Designing a minibinder against a molybdenum ABC transporter ATP-binding protein

The chemical problem at this site is to cover hydrophobic side chains and exposed backbone while accommodating the acidic residues beside them. The target is the ATP-binding protein of a molybdenum ABC transporter from Alcaligenaceae, and a 69-residue minibinder meets it mainly through the binder's second and third helices. All structures and outcomes here are computed, not measured.

Target sequence: MESTTPALAIAALVHESAEYADEFLYAFIQDLQAQDKNILGVIQAHPEVSFAYGSQMGIVDLSTGAYLSIAQDLGKHNTSCCLDAEAVSNASTILQAARMQSPDLLIVNRFGKLEAEGDGFADEMLEIMSEGTPMLTVVAERFLPQWREFTGGLATEIAPDSAALHQWYDQAVTKQPNA

Starting binder: MSLDDILDSIDLDDPDLSPGESSFLRRLRRLVRKHSGEGDRRRRREFYRLFRIFYENNPEFREFIRRRQ

Predicted complex (target, then binder):
């Protein structure tokens, strides 16, 4: 019996540990780039797992490789853990530009508290969901209820596992566009 | 009444909608209204298509709509 349930080409890599999940994300992106896939969007760089993308906490624009530090004054303002409004605005601009290029996969940095409240990248994600471009984001387990509500139950949830990521992507790429 | 008309007219404050359903639909309705120009027709159709996919994949929501008819 074949499934008749339509699926959006939208997935969340679900984690209990952001660094562990991002290790799989970075490897997956590199695997797809080695296959000449055009991967655009925004990732978050972590010092311990982001060798290809820098050694500091920050945001990387996948289209240019530009690194945007979100903690320029981290030592002095370390008690302020909120994203810089300018960094959020820059990431939103990066995502808008990436959408116009119809990439083979669009990476959205993270779905977290801001997005669950309708801020951050929430509008961009819904626009991407409506356009059919394959999209992958990262979601902490504690935000899964909000992610499910945000996507209307239409997205795929993937554990940190390279085979699962590739399997999802192969299905997303070969799926006929929803008419 | 078409499915698209349902998105535009449903009472998103109805207590029988879950908070998540209300939030998703309110955001989708807002995006439809934000793209109200003639040059936005394709974008609006994409948002309405997303609503139809939601409707087709959410039996509890379909039952909610059925009861209001």
């Amino acid at each position: 019996m074949e499934s008749t349930t339509p699926a959006l080409a939208i997935a969340a890599l679900v984690h209990e540990s952001a660094e562990y999940a991002d290790e799989f994300l970075y490897a997956f992106i590199q695997d797809l780039q080695a296959q000449d896939k055009n991967i655009l969007g925004v990732i978050q760089a972590h010092p311990e797992v982001s060798f290809a993308y820098g050694s500091q906490m920050g945001i990387v624009d996948l289209s240019t490789g530009a690194y945007l530090s979100i903690a320029q004054d981290l030592g002095k303002h370390n008690t302020s853990c909120c994203l810089d409004a300018e960094a959020v605005s820059n990431a939103s601009t990066i995502l808008q530009a990436a959408r116009m290029q119809s990439p083979d996969l669009l990476i959205v940095n993270r779905f977290g508290k801001l997005e669950a409240e309708g801020d951050g990248f929430a509008d961009e994600m819904l626009e991407i969901m409506s356009e059919g471009t394959p999209m992958l984001t990262v979601v902490a387990e504690r935000f899964l209820p909000q992610w499910r509500e945000f996507t209307g139950g239409l997205a795929t949830e993937i554990a940190p596992d390279s085979a699962a990521l590739h399997q999802w992507y192969d299905q997303a790429v070969t799926k006929q566009p929803n008419a | 009444m078409s499915l698209d008309d349902i998105l535009d007219s449903i009472d998103l404050d109805d207590p029988d909608l879950s908070p998540g359903e209300s939030s998703f639909l309110r955001r989708l309705r807002r995006l439809v209204r934000k793209h109200s120009g003639e040059g936005d027709r394709r974008r609006r159709r994409e948002f309405y298509r997303l609503f139809r996919i939601f409707y087709e994949n959410n039996p509890e929501f379909r039952e909610f709509i059925r009861r209001r008819q």

Each step makes substitutions in the binder and is compared with the parent, the best design so far.

Step 1. The variant with serine 23 to valine and arginine 43 to methionine is predicted to lose much of its affinity. In the parent, Ser23 on helix 2 has no stable contact, while Arg43 on helix 3 pairs with target Glu131 and lies near the like-charged target Arg99. The variant has no reliable pose, and neither substitution can be singled out.

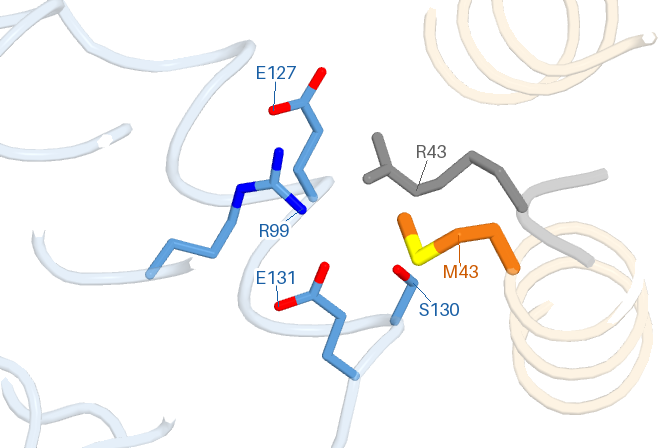
Arginine 43 to methionine near target Arg99, Glu127 and Glu131, with the old side chain gray, the new one orange and target residues blue. In every panel, a dashed line is a polar contact in that particular model; the description keeps to bonds found in a majority of the models.

Step 2. With arginine 30 to tyrosine and arginine 43 to tyrosine, modelled binding is far weaker than the parent's. The arginines form salt bridges to target Asp123 and Glu131, respectively. Uncharged tyrosines cannot reproduce these, which may be why no convincing complex emerges.

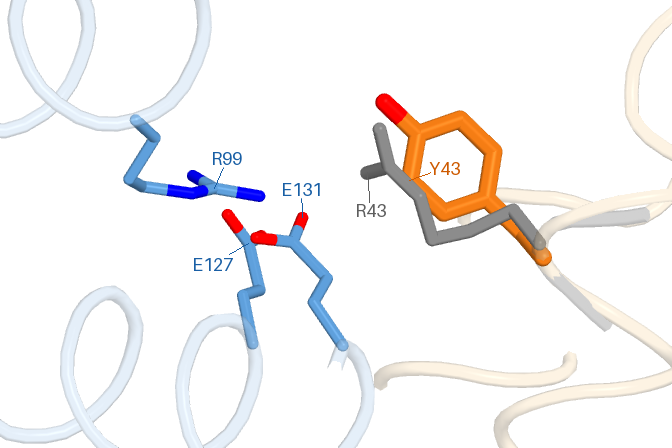
Arginine 43 to tyrosine, laid onto the parent's pose, near target Arg99, Glu127 and Glu131.

Step 3. Carrying phenylalanine 24 to arginine and arginine 27 to alanine, the design is predicted to be a much weaker binder. On helix 2, Phe24 lies against target Leu126, Thr151 and Gly152, and Arg27 against target Phe150. Putting charge into that largely nonpolar patch is plausibly costly, but the variant's placement is too uncertain to tell.

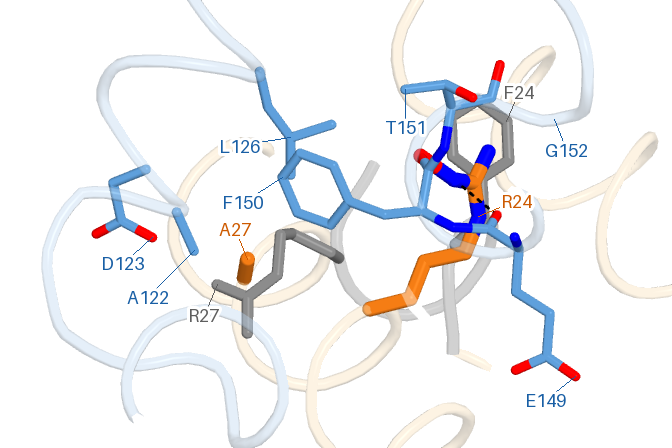
Phenylalanine 24 to arginine and arginine 27 to alanine, with target Leu126, Phe150, Thr151 and Gly152.

Step 4. There is reason to expect that arginine 27 to asparagine with asparagine 57 to tyrosine makes binding stronger. Residue 27 shifts from target Phe150 to Leu126. On helix 3, Tyr57 keeps the contact with target Leu154 and also reaches Ala7, as suits a larger aromatic side chain. Binder Leu31 and Lys34 pick up target Asp123, and binder His35 hydrogen-bonds to Glu127, although Arg43 loses its bridge to Glu131. The credit cannot be divided, and both substitutions enter the parent.

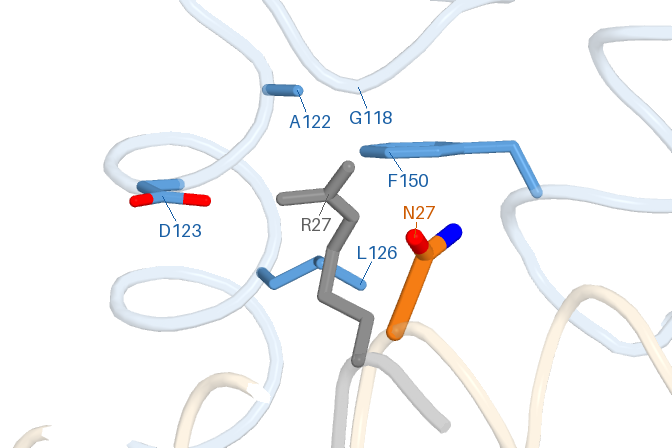
Arginine 27 to asparagine among target Asp123, Leu126 and Phe150.

Step 5. As a result of arginine 43 to tyrosine and asparagine 58 to serine, much predicted affinity is lost. In this parent Arg43 bridges to target Glu127, while Asn58, in a loop, only grazes target Gly152 and Leu154. The variant finds no dependable pose. Tyr43 is again under suspicion, but again has company.

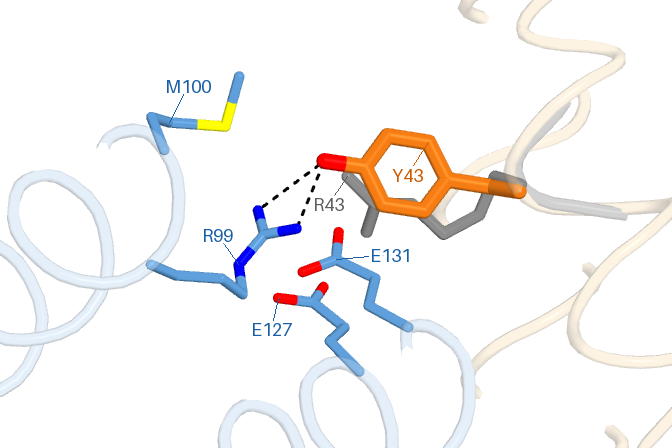
Arginine 43 to tyrosine beside target Arg99, Glu127 and Glu131.

Step 6. Computed binding after phenylalanine 24 to leucine and arginine 30 to methionine is far worse than the parent's. The pair removes a flat ring from target Thr151 and Gly152 and a positive charge from Asp123. Either could matter, and the uncertain complex cannot distinguish them.

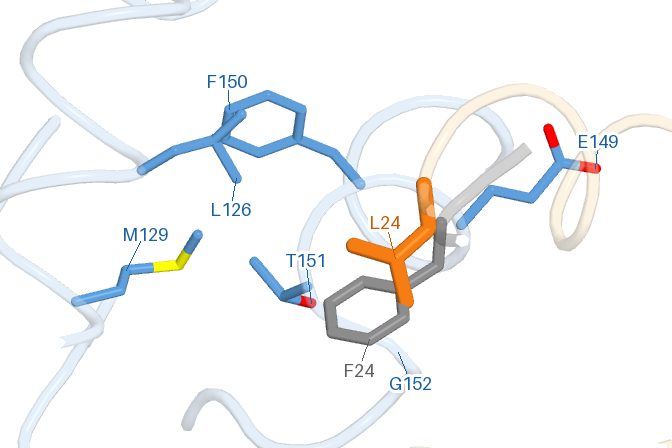
Phenylalanine 24 to leucine near target Leu126, Thr151 and Gly152.

Step 7. The variant with serine 23 to threonine and arginine 30 to leucine suffers a large predicted loss of affinity. Ser23 only brushes target Glu149, whereas Arg30 holds the salt bridge to Asp123. No reliable pose results. Tyrosine, methionine and leucine at 30 have all accompanied large losses, suggesting that the charge matters, though none is tested alone.

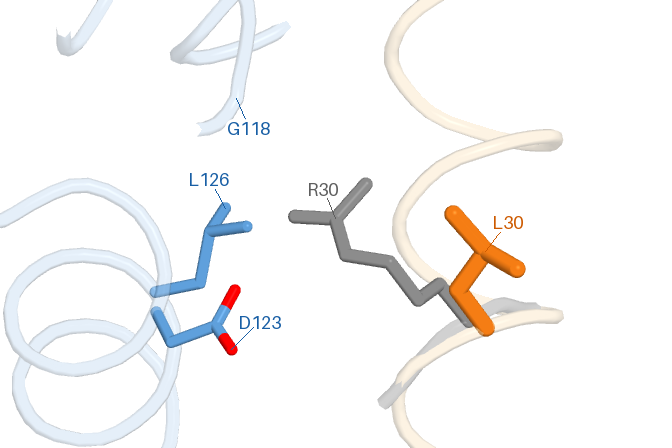
Arginine 30 to leucine, laid onto the parent's pose, near target Gly118, Asp123 and Leu126.

Step 8. With leucine 31 to aspartate and glutamate 46 to glutamine, modelled binding is much weaker than the parent's. Leu31 on helix 2 rests against target Asp123 and Leu126, where a carboxylate would meet both like charge and a greasy surface. That probably outweighs any relief from neutralizing Glu46, on helix 3 beside target Glu131, though there is no trustworthy pose to check.

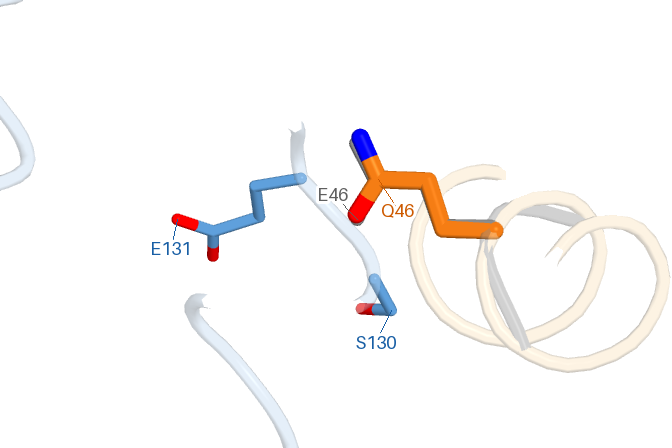
Glutamate 46 to glutamine, laid onto the parent's pose, beside target Ser130 and Glu131.

Step 9. Carrying phenylalanine 47 to glutamine, the design is expected to be a weaker binder than the parent. The ring on helix 3 covers target Glu127 and Ser130, while glutamine hardly reaches Ser130. Binder Leu31 also shifts from target Asp123 to Glu127. Even polar residues, it seems, can be better served by a broad nonpolar face.

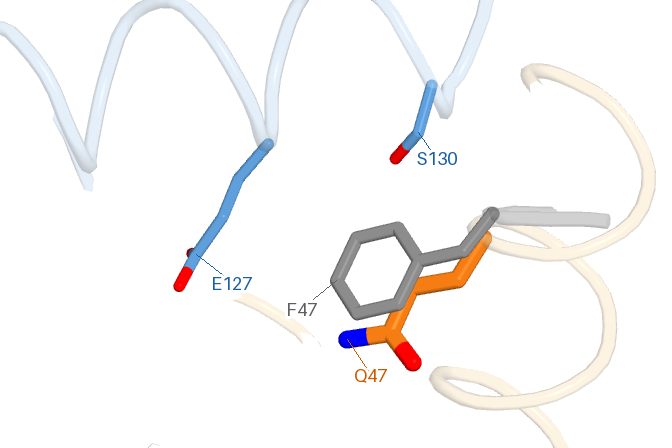
Phenylalanine 47 to glutamine opposite target Glu127 and Ser130.

Step 10. There is reason to expect that glycine 20 to leucine strengthens binding. Glycine on helix 2 scarcely meets target Glu149, but leucine lies across Arg148, Glu149 and Gly152, and binder Ser23 settles against Glu149 too. Filling this space likely explains the gain, perhaps helped by leucine's greater helix propensity. Leu20 joins the parent.

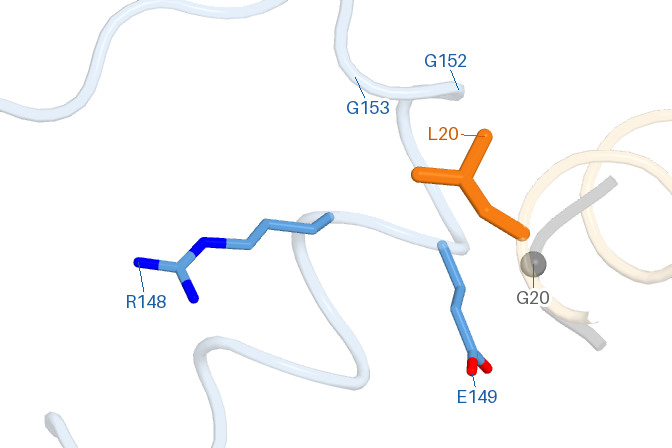
Glycine 20 to leucine with target Arg148, Glu149 and Gly152.

Step 11. With lysine 34 to glutamate and phenylalanine 54 to leucine, predicted affinity falls sharply. The first turns a salt-bridge partner of target Asp123 into a like charge, and the second takes a helix 3 ring off target Gly152 and Leu154. Both are plausible causes, and the variant cannot be placed with confidence.

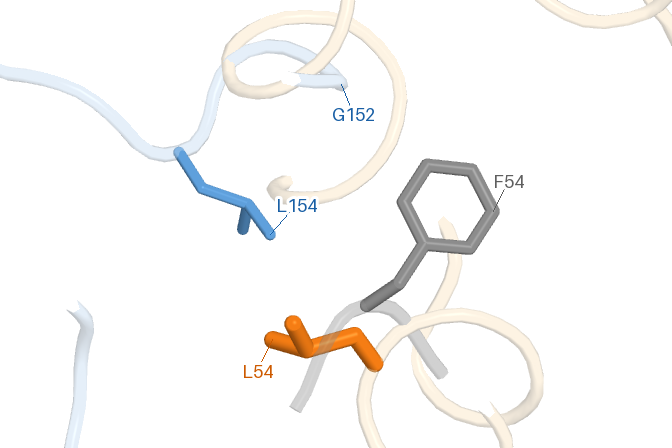
Phenylalanine 54 to leucine, laid onto the parent's pose, near target Gly152 and Leu154.

Step 12. Computed binding after proline 19 to histidine is on par with the parent's. Proline on helix 2 makes only glancing contact with target Glu149, while histidine packs against it and forms a hydrogen bond. That bond may merely replace one with water. Pro19 stays.

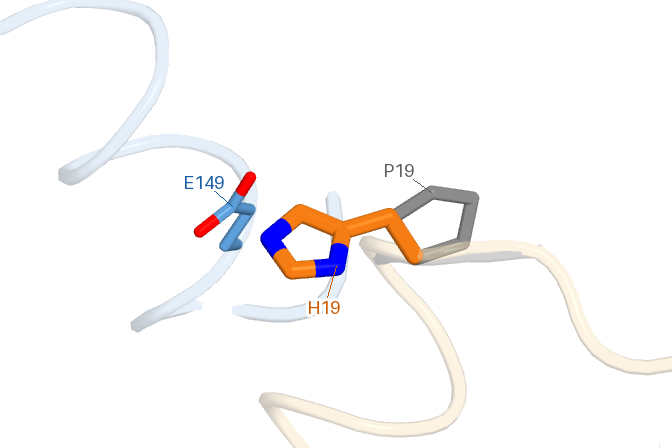
Proline 19 to histidine beside target Glu149.

Step 13. The glutamate 56 to aspartate variant keeps about the same predicted affinity. Neither side chain at this helix 3 position has a lasting target contact, so little change is unsurprising. Glu56 stays.

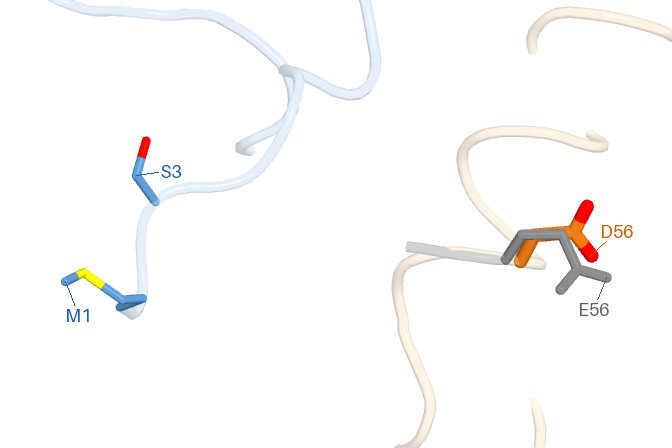
Glutamate 56 to aspartate, shown with target Met1 and Ser3.

Step 14. With leucine 20 to glycine and glutamate 46 to serine, modelled binding is weaker than the parent's. Ser46 still touches target Ser130 and removes the like charge near Glu131, but Gly20 gives up the packing on target Arg148, Glu149 and Gly152. Given step 10, losing the leucine is the likelier cause.

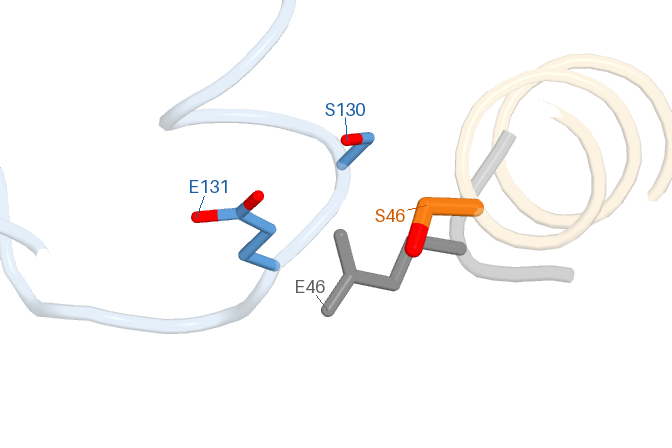
Glutamate 46 to serine near target Ser130 and Glu131.

Step 15. Carrying leucine 31 to alanine and arginine 43 to glycine, the design is predicted to be a weaker binder than the parent. Ala31 loses target Asp123 and only skims Leu126. Gly43 contacts nothing, where this parent's arginine pairs with target Glu131. Binder Asn27 also leaves Leu126. A new hydrogen bond from binder Tyr57 to the backbone of target Thr5 apparently cannot compensate.

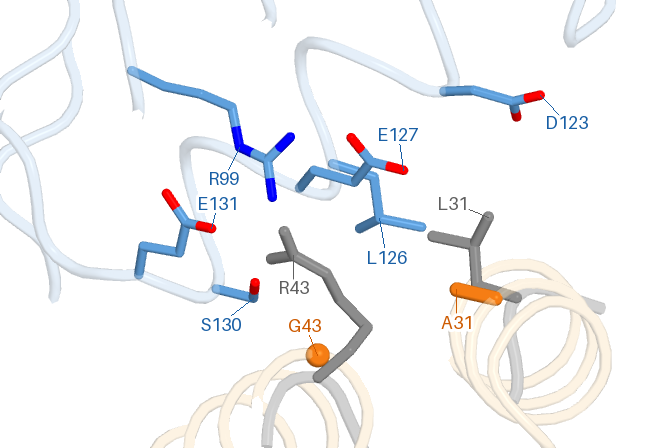
Leucine 31 to alanine and arginine 43 to glycine, with target Asp123, Leu126, Glu127 and Glu131.

Step 16. There is reason to expect that leucine 31 to valine with arginine 43 to methionine makes binding stronger. Valine preserves the contacts with target Asp123 and Leu126. Methionine trades the Glu131 salt bridge for packing on target Glu127 and Glu131, and removes a positive charge near Arg99. Binder Asn27, Arg30 and His35 gain packing on target Phe150, Gly118 and Glu127, respectively. Both substitutions are kept, with neither isolated. Met43 also appears in step 1, so that loss may reflect Val23 or the different parent.

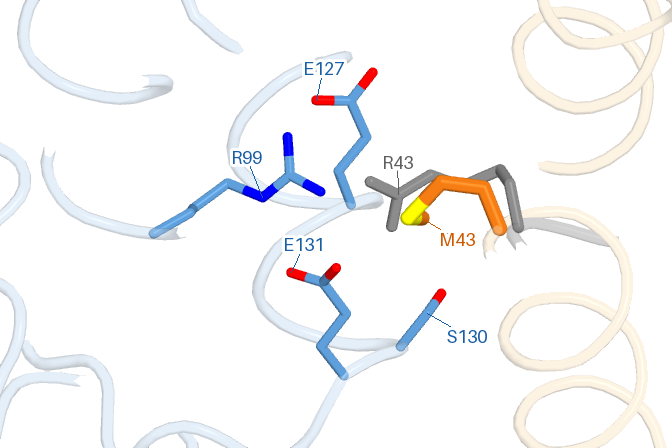
Arginine 43 to methionine with target Arg99, Glu127, Ser130 and Glu131.

This last variant is the best overall, with a confidently modelled interface and far stronger predicted binding than the start. It carries Leu20, Asn27, Val31, Met43 and Tyr57.

Final binder: MSLDDILDSIDLDDPDLSPLESSFLRNLRRVVRKHSGEGDRRMRREFYRLFRIFYEYNPEFREFIRRRQ

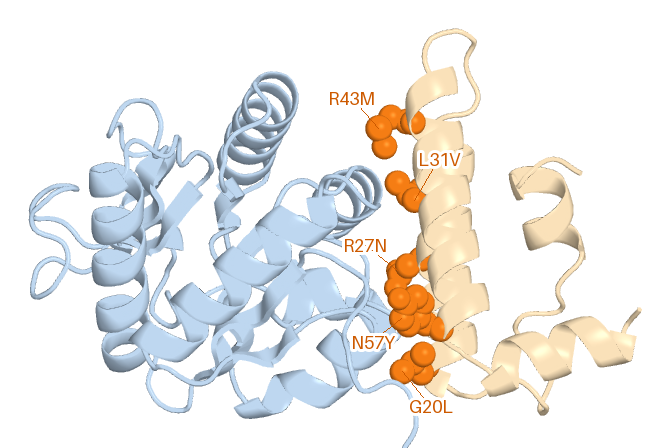
The final complex, with the target pale blue, the binder pale orange and side chains that differ from the start as orange spheres.

The predictions favor broad nonpolar coverage with positive charge facing the target's acids. The clearest evidence supports leucine at binder position 20, over target Arg148, Glu149 and Gly152, and phenylalanine at 47, over Glu127 and Ser130. Paired substitutions suggest keeping rings at 24 and 54 around target Gly152, tyrosine at 57 by Ala7 and Leu154, and a medium hydrophobic side chain at 31 on Leu126. Binder Leu50 and Ile53, both untested, cover target Leu8.

Binder Arg30 and Lys34 suit target Asp123, and His35 suits Glu127. Position 43 need not be charged: methionine serves in the final design, where binder Arg42 pairs with target Glu131. Positions 19 and 56 tolerate the substitutions tried. The predictions argue against glycine at 20 and glutamine at 47 and, less directly, against acids facing Asp123, uncharged residues at 30, tyrosine at 43, and cutting 31 and 43 down to very small side chains.